The binder covers a patch of mitochondrial ribosomal protein S6 from Polytomella where a helix lies beside a strand, with hydrophobic side chains between them and charged and polar ones around the rim. It is a nanobody, and it meets this surface with all three CDR loops and part of its framework.

Target sequence: MPLYELLCLVKPLAKPEVATLMKGVGQRVLSKGGFITEVQSYGEQQLAYDIRRPFERYPSAHIFKMEFAAPTDSVAPLINDFKINEKFLRWVILKRPTYKRTIEELMEEVKAQENEEAKATQSA

Starting nanobody: QVQLVESGGGLVQSGDSLRLSCTASGRISGFFSIGWYRQAPGKRRELVADIWIGNVLIYADSVKGRFTISRDNTKDTVYLQMNSLKPEDTAVYYCNAVHRRYGEEYWGKGTQVTVSS

Computed backbone of the complex, before any changes:
């Protein structure tokens, strides 16, 4: 069973609401036969660049990291859960290599995914 | 199979304090989460306080500043210190845990807390 690193950026909601969302993420991983090895909350953090929506800007977000093992086919349903819930601003799920990524490295992966999606949209 | 046993409930007056205990029959270090929910008559069960792996602490807005959750891994016990109790805190308080492997969920039978005016 592969190991994954998840970073979630959540709207700057009240802590209990953010916690409910992230507990739901953890329970989803577990329901797919996974197990959770670590959770880290970084609290509300100012972002280097605002996350933009059509009528909103988010200069900050609640940042959570979660490490877990799960079947490979469980990742796509989890990504869909993030896509349909507007409270999740950004996320990245990466298979863990032989070393753990830092929070800064995970944030760079979020930006890289955003850039790749922008390129794909321009090419289509 | 893990059992959760709550204790410390009772009848108190408004402004009083209580401390709830939840003792697990297994190691609480194996849980993804362990904490407290409550349910008043005719209402949905709601989260009160929770401790996650990595010592992430979560409180409902209605209890923030008044309630404190803590744990003692050597006794496999989680505590809820409830200060400045209000009649609105009257409910059955349930201990809940989710194991970090396979997502096994455990509930205690609950302990009644009643706060009179």
């Amino acid at each position: 069973m592969p190991l994954y690193e998840l970073l979630c950026l959540v709207k700057p909601l009240a802590k209990p609401e953010v916690a409910t969302l992230m507990k739901g993420v953890g329970q989803r991983v577990l329901s797919k036969g996974g197990f959770i090895t670590e959770v880290q909350s970084y609290g509300e953090q100012q972002l280097a660049y605002d996350i933009r929506r059509p009528f909103e800007r988010y200069p900050s977000a609640h940042i959570f990291k979660m490490e877990f093992a799960a079947p490979t086919d469980s990742v796509a349903p989890l990504i869909n859960d993030f896509k349909i819930n507007e409270k999740f601003l950004r996320w990245v799920i990466l298979k863990r290599p032989t070393y753990k990524r830092t929070i800064e490295e995970l944030m760079e992966e979020v930006k890289a995914q955003e850039n790749e999606e922008a390129k794909a949209t321009q090419s289509a | 199979q893990v059992q959760l046993v709550e204790s410390g409930g009772g009848l108190v007056q408004s402004g009083d304090s209580l401390r709830l205990s939840c003792t697990a029959s297994g190691r609480i270090s194996g849980f993804f989460s362990i904490g407290w929910y409550r349910q008043a008559p005719g209402k949905r069960r709601e989260l009160v306080a929770d401790i996650w792996i990595g010592n992430v602490l979560i409180y409902a807005d209605s209890v923030k500043g008044r309630f404190t959750i803590s744990r003692d891994n050597t006794k496999d016990t989680v505590y809820l210190q409830m200060n400045s109790l209000k009649p609105e805190d009257t409910a059955v308080y349930y201990c809940n845990a989710v194991h970090r492997r396979y997502g096994e969920e455990y509930w205690g039978k609950g302990t009644q807390v009643t706060v009179s005016s």

Residues are numbered sequentially along each chain, without an antibody numbering scheme. All structures and outcomes here are computed predictions, plausible but unconfirmed by measurement. Each mutant is compared with the parent sequence, meaning the best design so far, and its substitution is carried forward only if it ranks higher.

## Mutant 1: position 50

Tryptophan goes in place of Asp50, a CDR2 residue that forms a salt bridge with target Lys23. The mutant ranks lower. It has no reliable pose, probably because the indole removes the lysine's countercharge while adding bulk.

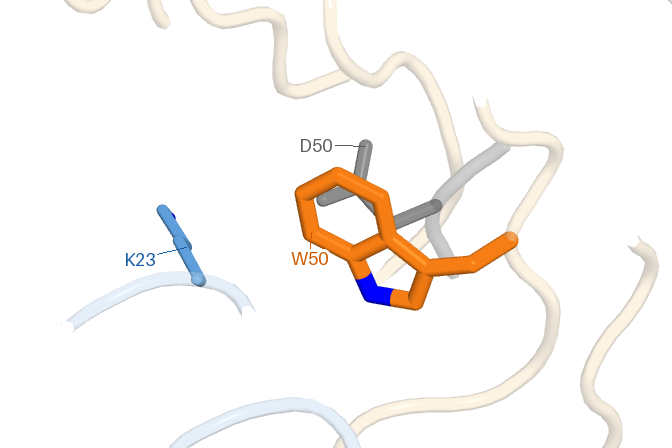
Tryptophan in place of Asp50 near target Lys23, with the old side chain gray, the new one orange and the target blue. Here and below, any dashes link polar atoms that lie close in one sampled model; the text follows the consensus of the predictions, so the two can differ.

## Mutant 2: position 103

In CDR3, tryptophan stands in place of Gly103, which only grazes target Leu30. The substitution is predicted to be damaging. The binder's placement becomes uncertain, suggesting that the loop needs glycine's small size or backbone freedom.

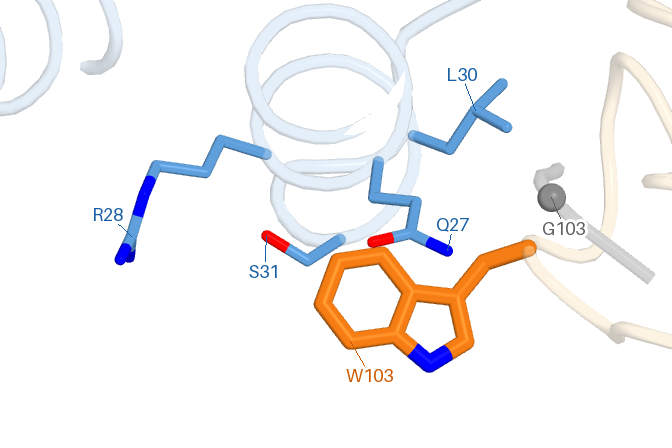
Tryptophan in place of Gly103, with target Gln27, Arg28, Leu30 and Ser31.

## Mutant 3: position 98

Isoleucine in place of Val98 alters a CDR3 residue in faint contact with target Gln27 and Leu30. This mutant outperforms the parent sequence in silico and replaces it. Ile98 rests against target Lys23 and Gln27, so the extra carbon seems to close a gap over the helix while preserving valine's beta branch.

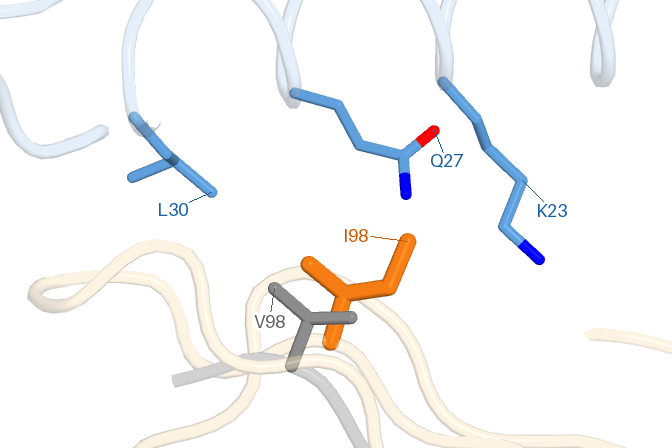
Isoleucine in place of Val98, with target Lys23, Gln27 and Leu30.

## Mutant 4: position 101

Arg101 in CDR3 lies against target Phe35, and this mutant has tyrosine in its place. It is inferior by the score. No dependable pose emerges; a rigid ring may be unable to follow the surface as arginine's flexible chain does.

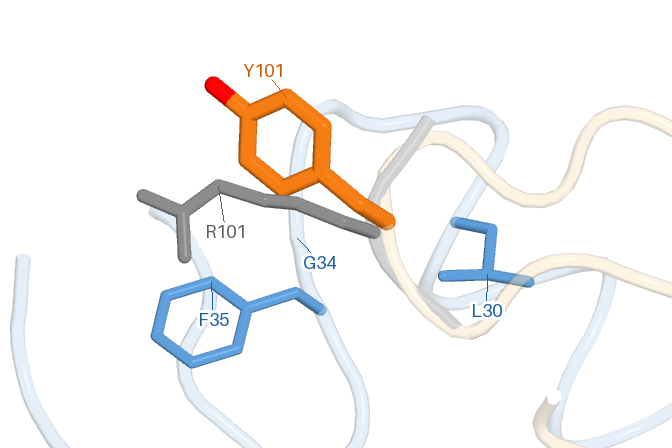
Tyrosine in place of Arg101, laid onto the parent's pose, with target Leu30, Gly34 and Phe35.

## Mutant 5: position 98

Phenylalanine is tried in place of Ile98, which contacts target Lys23 and Gln27. The mutant ranks far lower. The model cannot place it with confidence, and the ring is probably too large for the space over the helix.

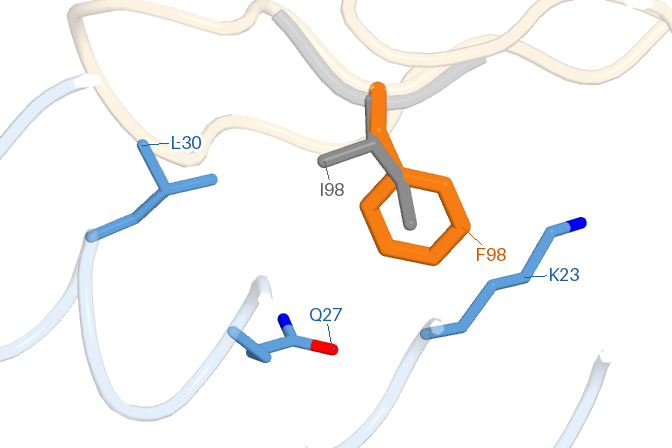
Phenylalanine in place of Ile98, with target Lys23, Gln27 and Leu30.

## Mutant 6: position 53

Alanine in place of Ile53 shortens a CDR2 side chain lying along target Thr37, Glu38 and Val39. The result is predicted to bind much more weakly. Its pose is uncertain, presumably because a methyl group cannot cover this stretch of strand.

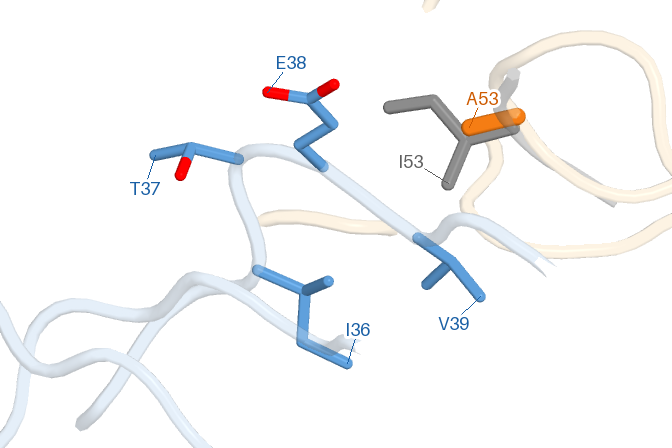
Alanine in place of Ile53, laid onto the parent's pose, with target Ile36, Thr37, Glu38 and Val39.

## Mutant 7: position 52

This mutant has phenylalanine in place of Trp52, a CDR2 residue touching target Ala19, Met22, Lys23, Val39 and Phe64. It ranks far higher and becomes the parent sequence. Phe52 keeps all those neighbors except Phe64. The contacts alone do not explain the gain, though the smaller ring may sit more easily against the helix.

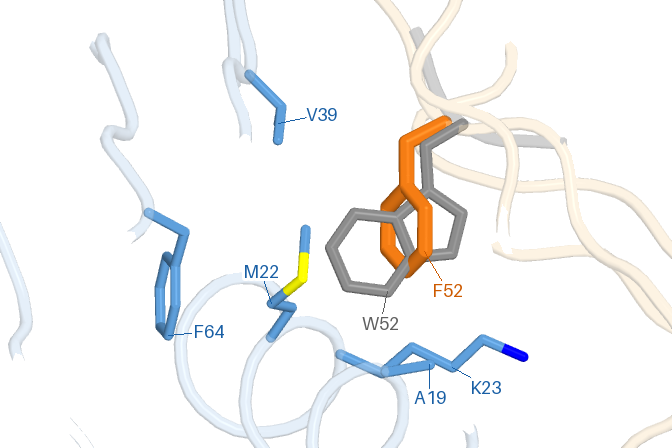
Phenylalanine in place of Trp52, with target Ala19, Met22, Lys23, Val39 and Phe64.

## Mutant 8: position 98

Leucine in place of Ile98 moves the branch point of the side chain that meets target Lys23 and Gln27. The substitution is predicted to be severely damaging. Leu98 still contacts Gln27 but trades Lys23 for target Leu30. Since the two residues are isomers, shape is the likely cause.

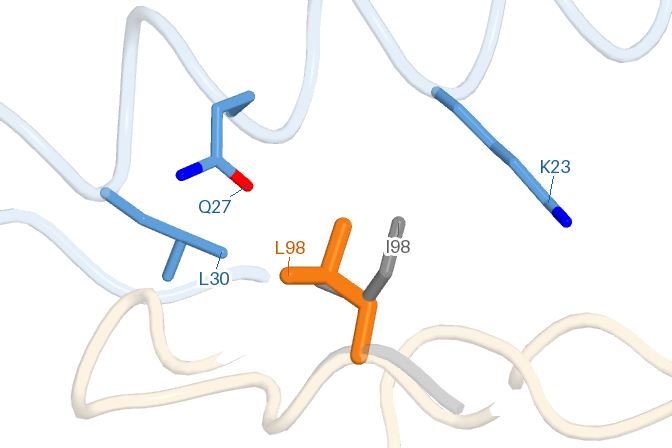
Leucine in place of Ile98, with target Lys23, Gln27 and Leu30.

## Mutant 9: position 54

Methionine goes in place of Gly54, a CDR2 residue that brushes target Val39. The mutant underperforms in silico. Met54 reaches target Glu38, and binder Phe32, Ile53 and Gly103 gain contacts, but Phe32 leaves target Lys23 and binder Val56 leaves target Gln40 and Ser41. The added side chain may nudge CDR2 off that end of the strand.

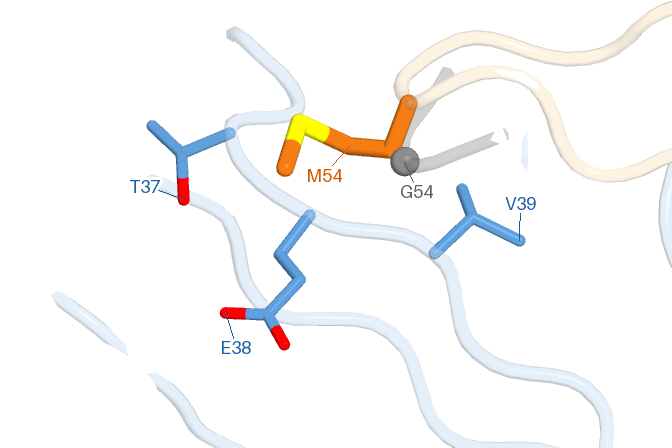
Methionine in place of Gly54, with target Thr37, Glu38 and Val39.

## Mutant 10: position 100

CDR3 receives leucine in place of Arg100, whose backbone hydrogen-bonds to that of target Ile36. The substitution is predicted to be advantageous and joins the parent sequence.

Leu100 loses that bond and only skims target Leu30, Gly34 and Ile36. Binder Phe32, Ile53 and Tyr102 gain contact with target Leu30, Ile36 and Gly33 respectively, while binder Phe32, Phe52 and Val56 lose target Lys23, Val39 and Ser41. The benefit may come from this resettling more than from leucine's own contacts.

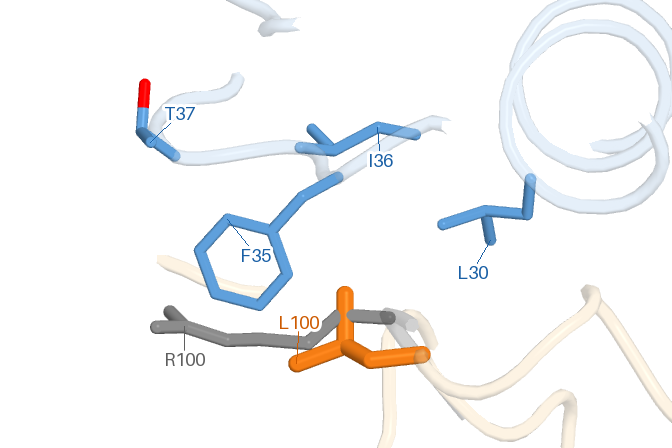
Leucine in place of Arg100, with target Leu30, Phe35, Ile36 and Thr37.

## Mutant 11: position 32

Phe32 in CDR1 sits among target Gly26, Leu30, Ile36, Val39 and Met66. With methionine in its place, the design is far inferior by the score. No convincing pose remains, which suggests that a flexible chain cannot fill this hydrophobic hollow as a flat ring does.

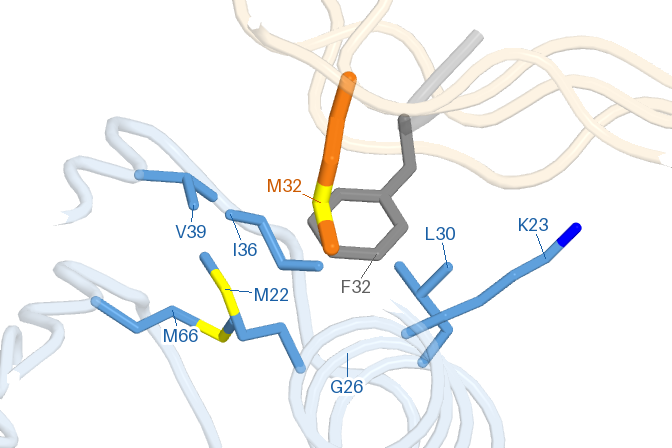
Methionine in place of Phe32, with target residues including Gly26, Leu30, Ile36, Val39 and Met66.

## Mutant 12: position 98

Glutamate in place of Ile98 puts a negative charge where the binder touches target Lys23 and Gln27. The mutant is predicted to bind far more weakly. Its placement is unreliable. Lost hydrophobic contact and the cost of burying a carboxylate probably outweigh any attraction to Lys23, which already pairs with binder Asp50.

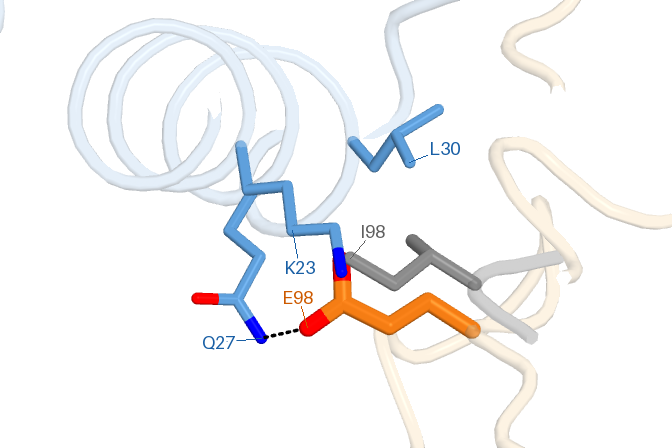
Glutamate in place of Ile98, with target Lys23, Gln27 and Leu30.

## Mutant 13: position 58

Asparagine stands in place of Ile58, a CDR2 residue resting on target Lys15 and Ala19. The mutant ranks lower. Asn58 retains only Ala19, and binder Ile53 loses target Glu38. A polar amide seems to cover this end of the helix less well.

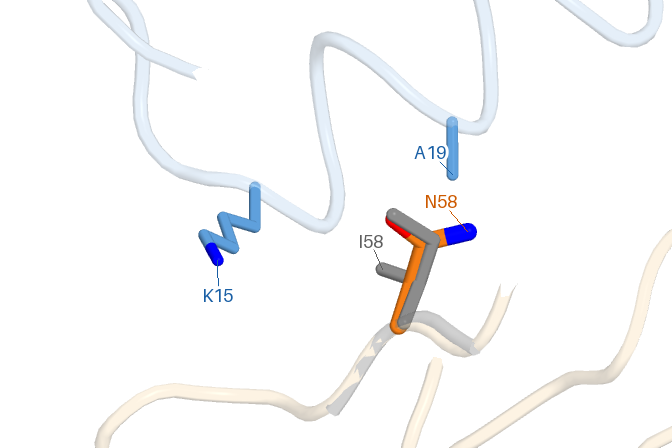
Asparagine in place of Ile58, with target Lys15 and Ala19.

## Mutant 14: position 50

Proline goes in place of Asp50, the salt-bridge partner of target Lys23. In silico, the mutant underperforms by a wide margin. The binder adopts another pose, in which Pro50 has no consistent target contact. Loss of the charge is a likely cause, and proline may also distort the binder's backbone.

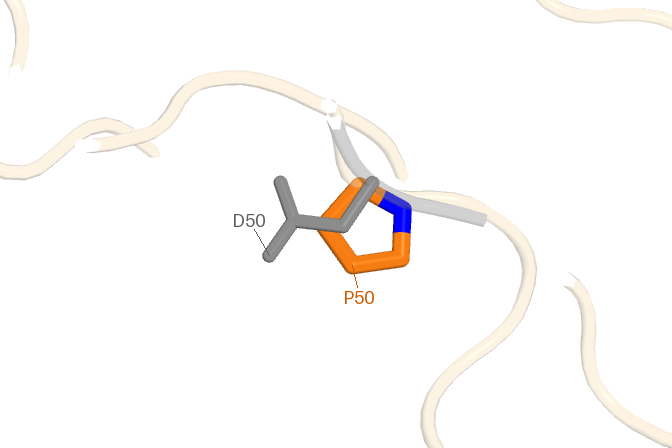
Proline in place of Asp50, with the parent laid onto the new pose and no target residue close enough to draw.

## Mutant 15: position 33

Isoleucine in place of Ser33 enlarges a CDR1 residue that lightly touches target Lys23. The design ranks far lower. Ile33 presses against the lysine, and several contacts revert to their state before Leu100: the backbone bond to target Ile36 returns, while binder Phe32, Ile53 and Tyr102 lose target Leu30, Ile36 and Gly33. Bulk here may prevent the parent's seating.

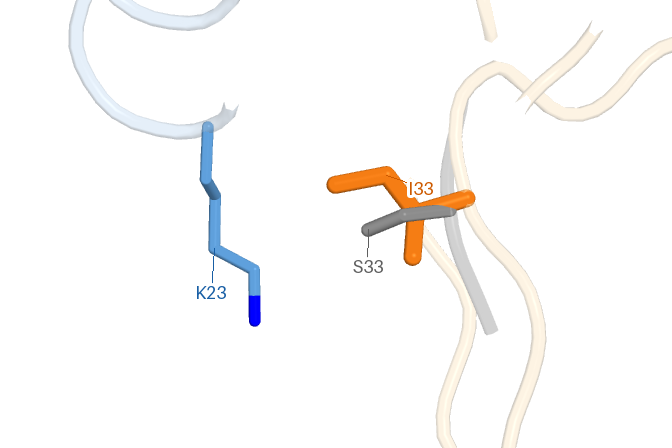
Isoleucine in place of Ser33, with target Lys23.

## Mutant 16: position 50

Asparagine in place of Asp50 keeps the shape of the residue paired with target Lys23 but removes its charge. The substitution is predicted to be highly damaging. The pose changes, and Asn50 finds no lasting partner on the target. Together with tryptophan and proline, this close analogue points to the charge as the important feature.

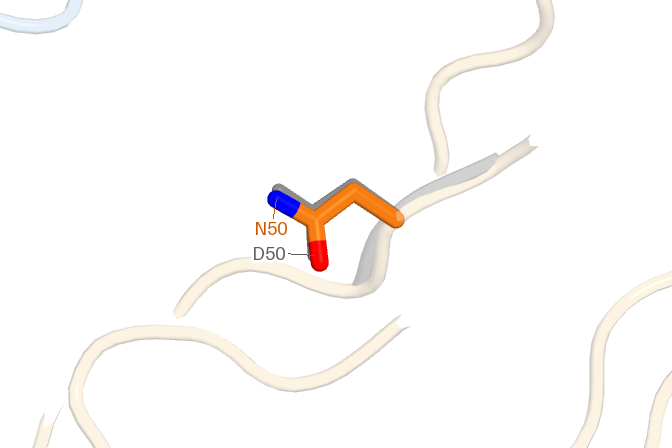
Asparagine in place of Asp50, with the parent laid onto the new pose and no target residue near enough to show.

## Mutant 17: position 32

Leucine goes in place of Phe32, which contacts target Gly26, Leu30, Ile36, Val39 and Met66. Weaker binding is predicted. Leu32 no longer reaches Val39 or Met66, although binder Phe52 regains Val39. As with methionine, hydrophobicity alone appears insufficient to replace the ring.

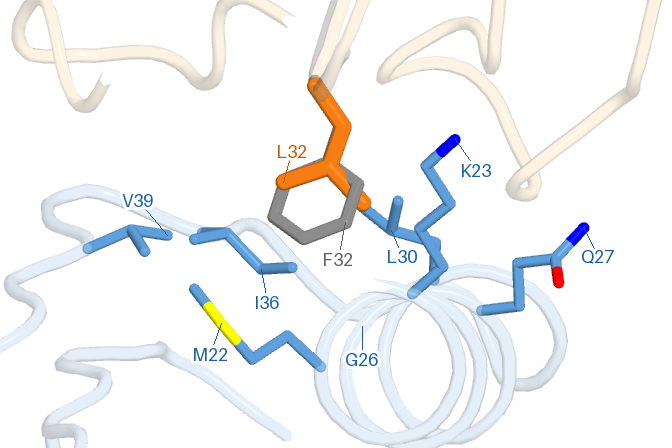
Leucine in place of Phe32, with target residues including Gly26, Leu30, Ile36 and Val39.

## The resulting design

The best design is mutant 10, which has phenylalanine in place of Trp52, isoleucine in place of Val98 and leucine in place of Arg100. It ranks far higher than the starting nanobody, and its interface is predicted with confidence.

Final sequence: QVQLVESGGGLVQSGDSLRLSCTASGRISGFFSIGWYRQAPGKRRELVADIFIGNVLIYADSVKGRFTISRDNTKDTVYLQMNSLKPEDTAVYYCNAIHLRYGEEYWGKGTQVTVSS

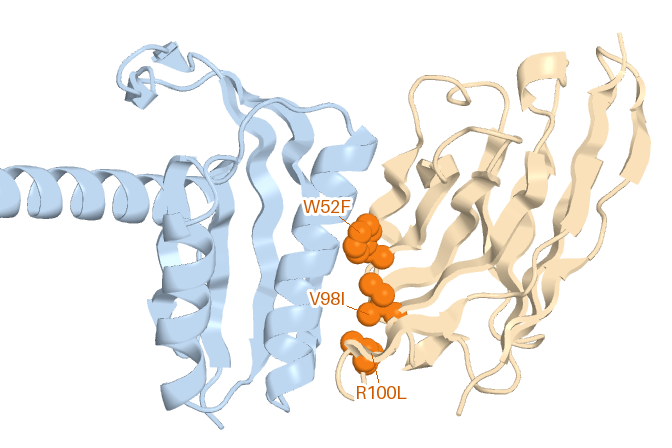
The final complex, with the target pale blue, the binder pale orange and the side chains that differ from the start as orange spheres.

## What this target wants

The predictions favor a binder organized around target Lys23. Binder Asp50 supplies the countercharge, Tyr37 adds a hydrogen bond, and Phe52 and Ile98 lie against the lysine. Phenylalanine is strongly preferred to tryptophan at binder position 52. At 98, isoleucine leads valine, while leucine, phenylalanine and glutamate fall far behind it.

The modelled interface also relies on hydrophobic cover from the binder: an aromatic ring at 32 between helix and strand, and isoleucines at 53 along the strand and at 58 on the helix. Leucine is favored over arginine at 100, even at the cost of a backbone hydrogen bond.

In the binder, the predictions argue against neutralizing Asp50, shrinking Ile53, making Ile58 polar, replacing the ring of Phe32 or putting tyrosine at 101. They also disfavor the bulky residues tried at Ser33, Gly54 and Gly103, so a light contact with this target should not be read as room for a large side chain.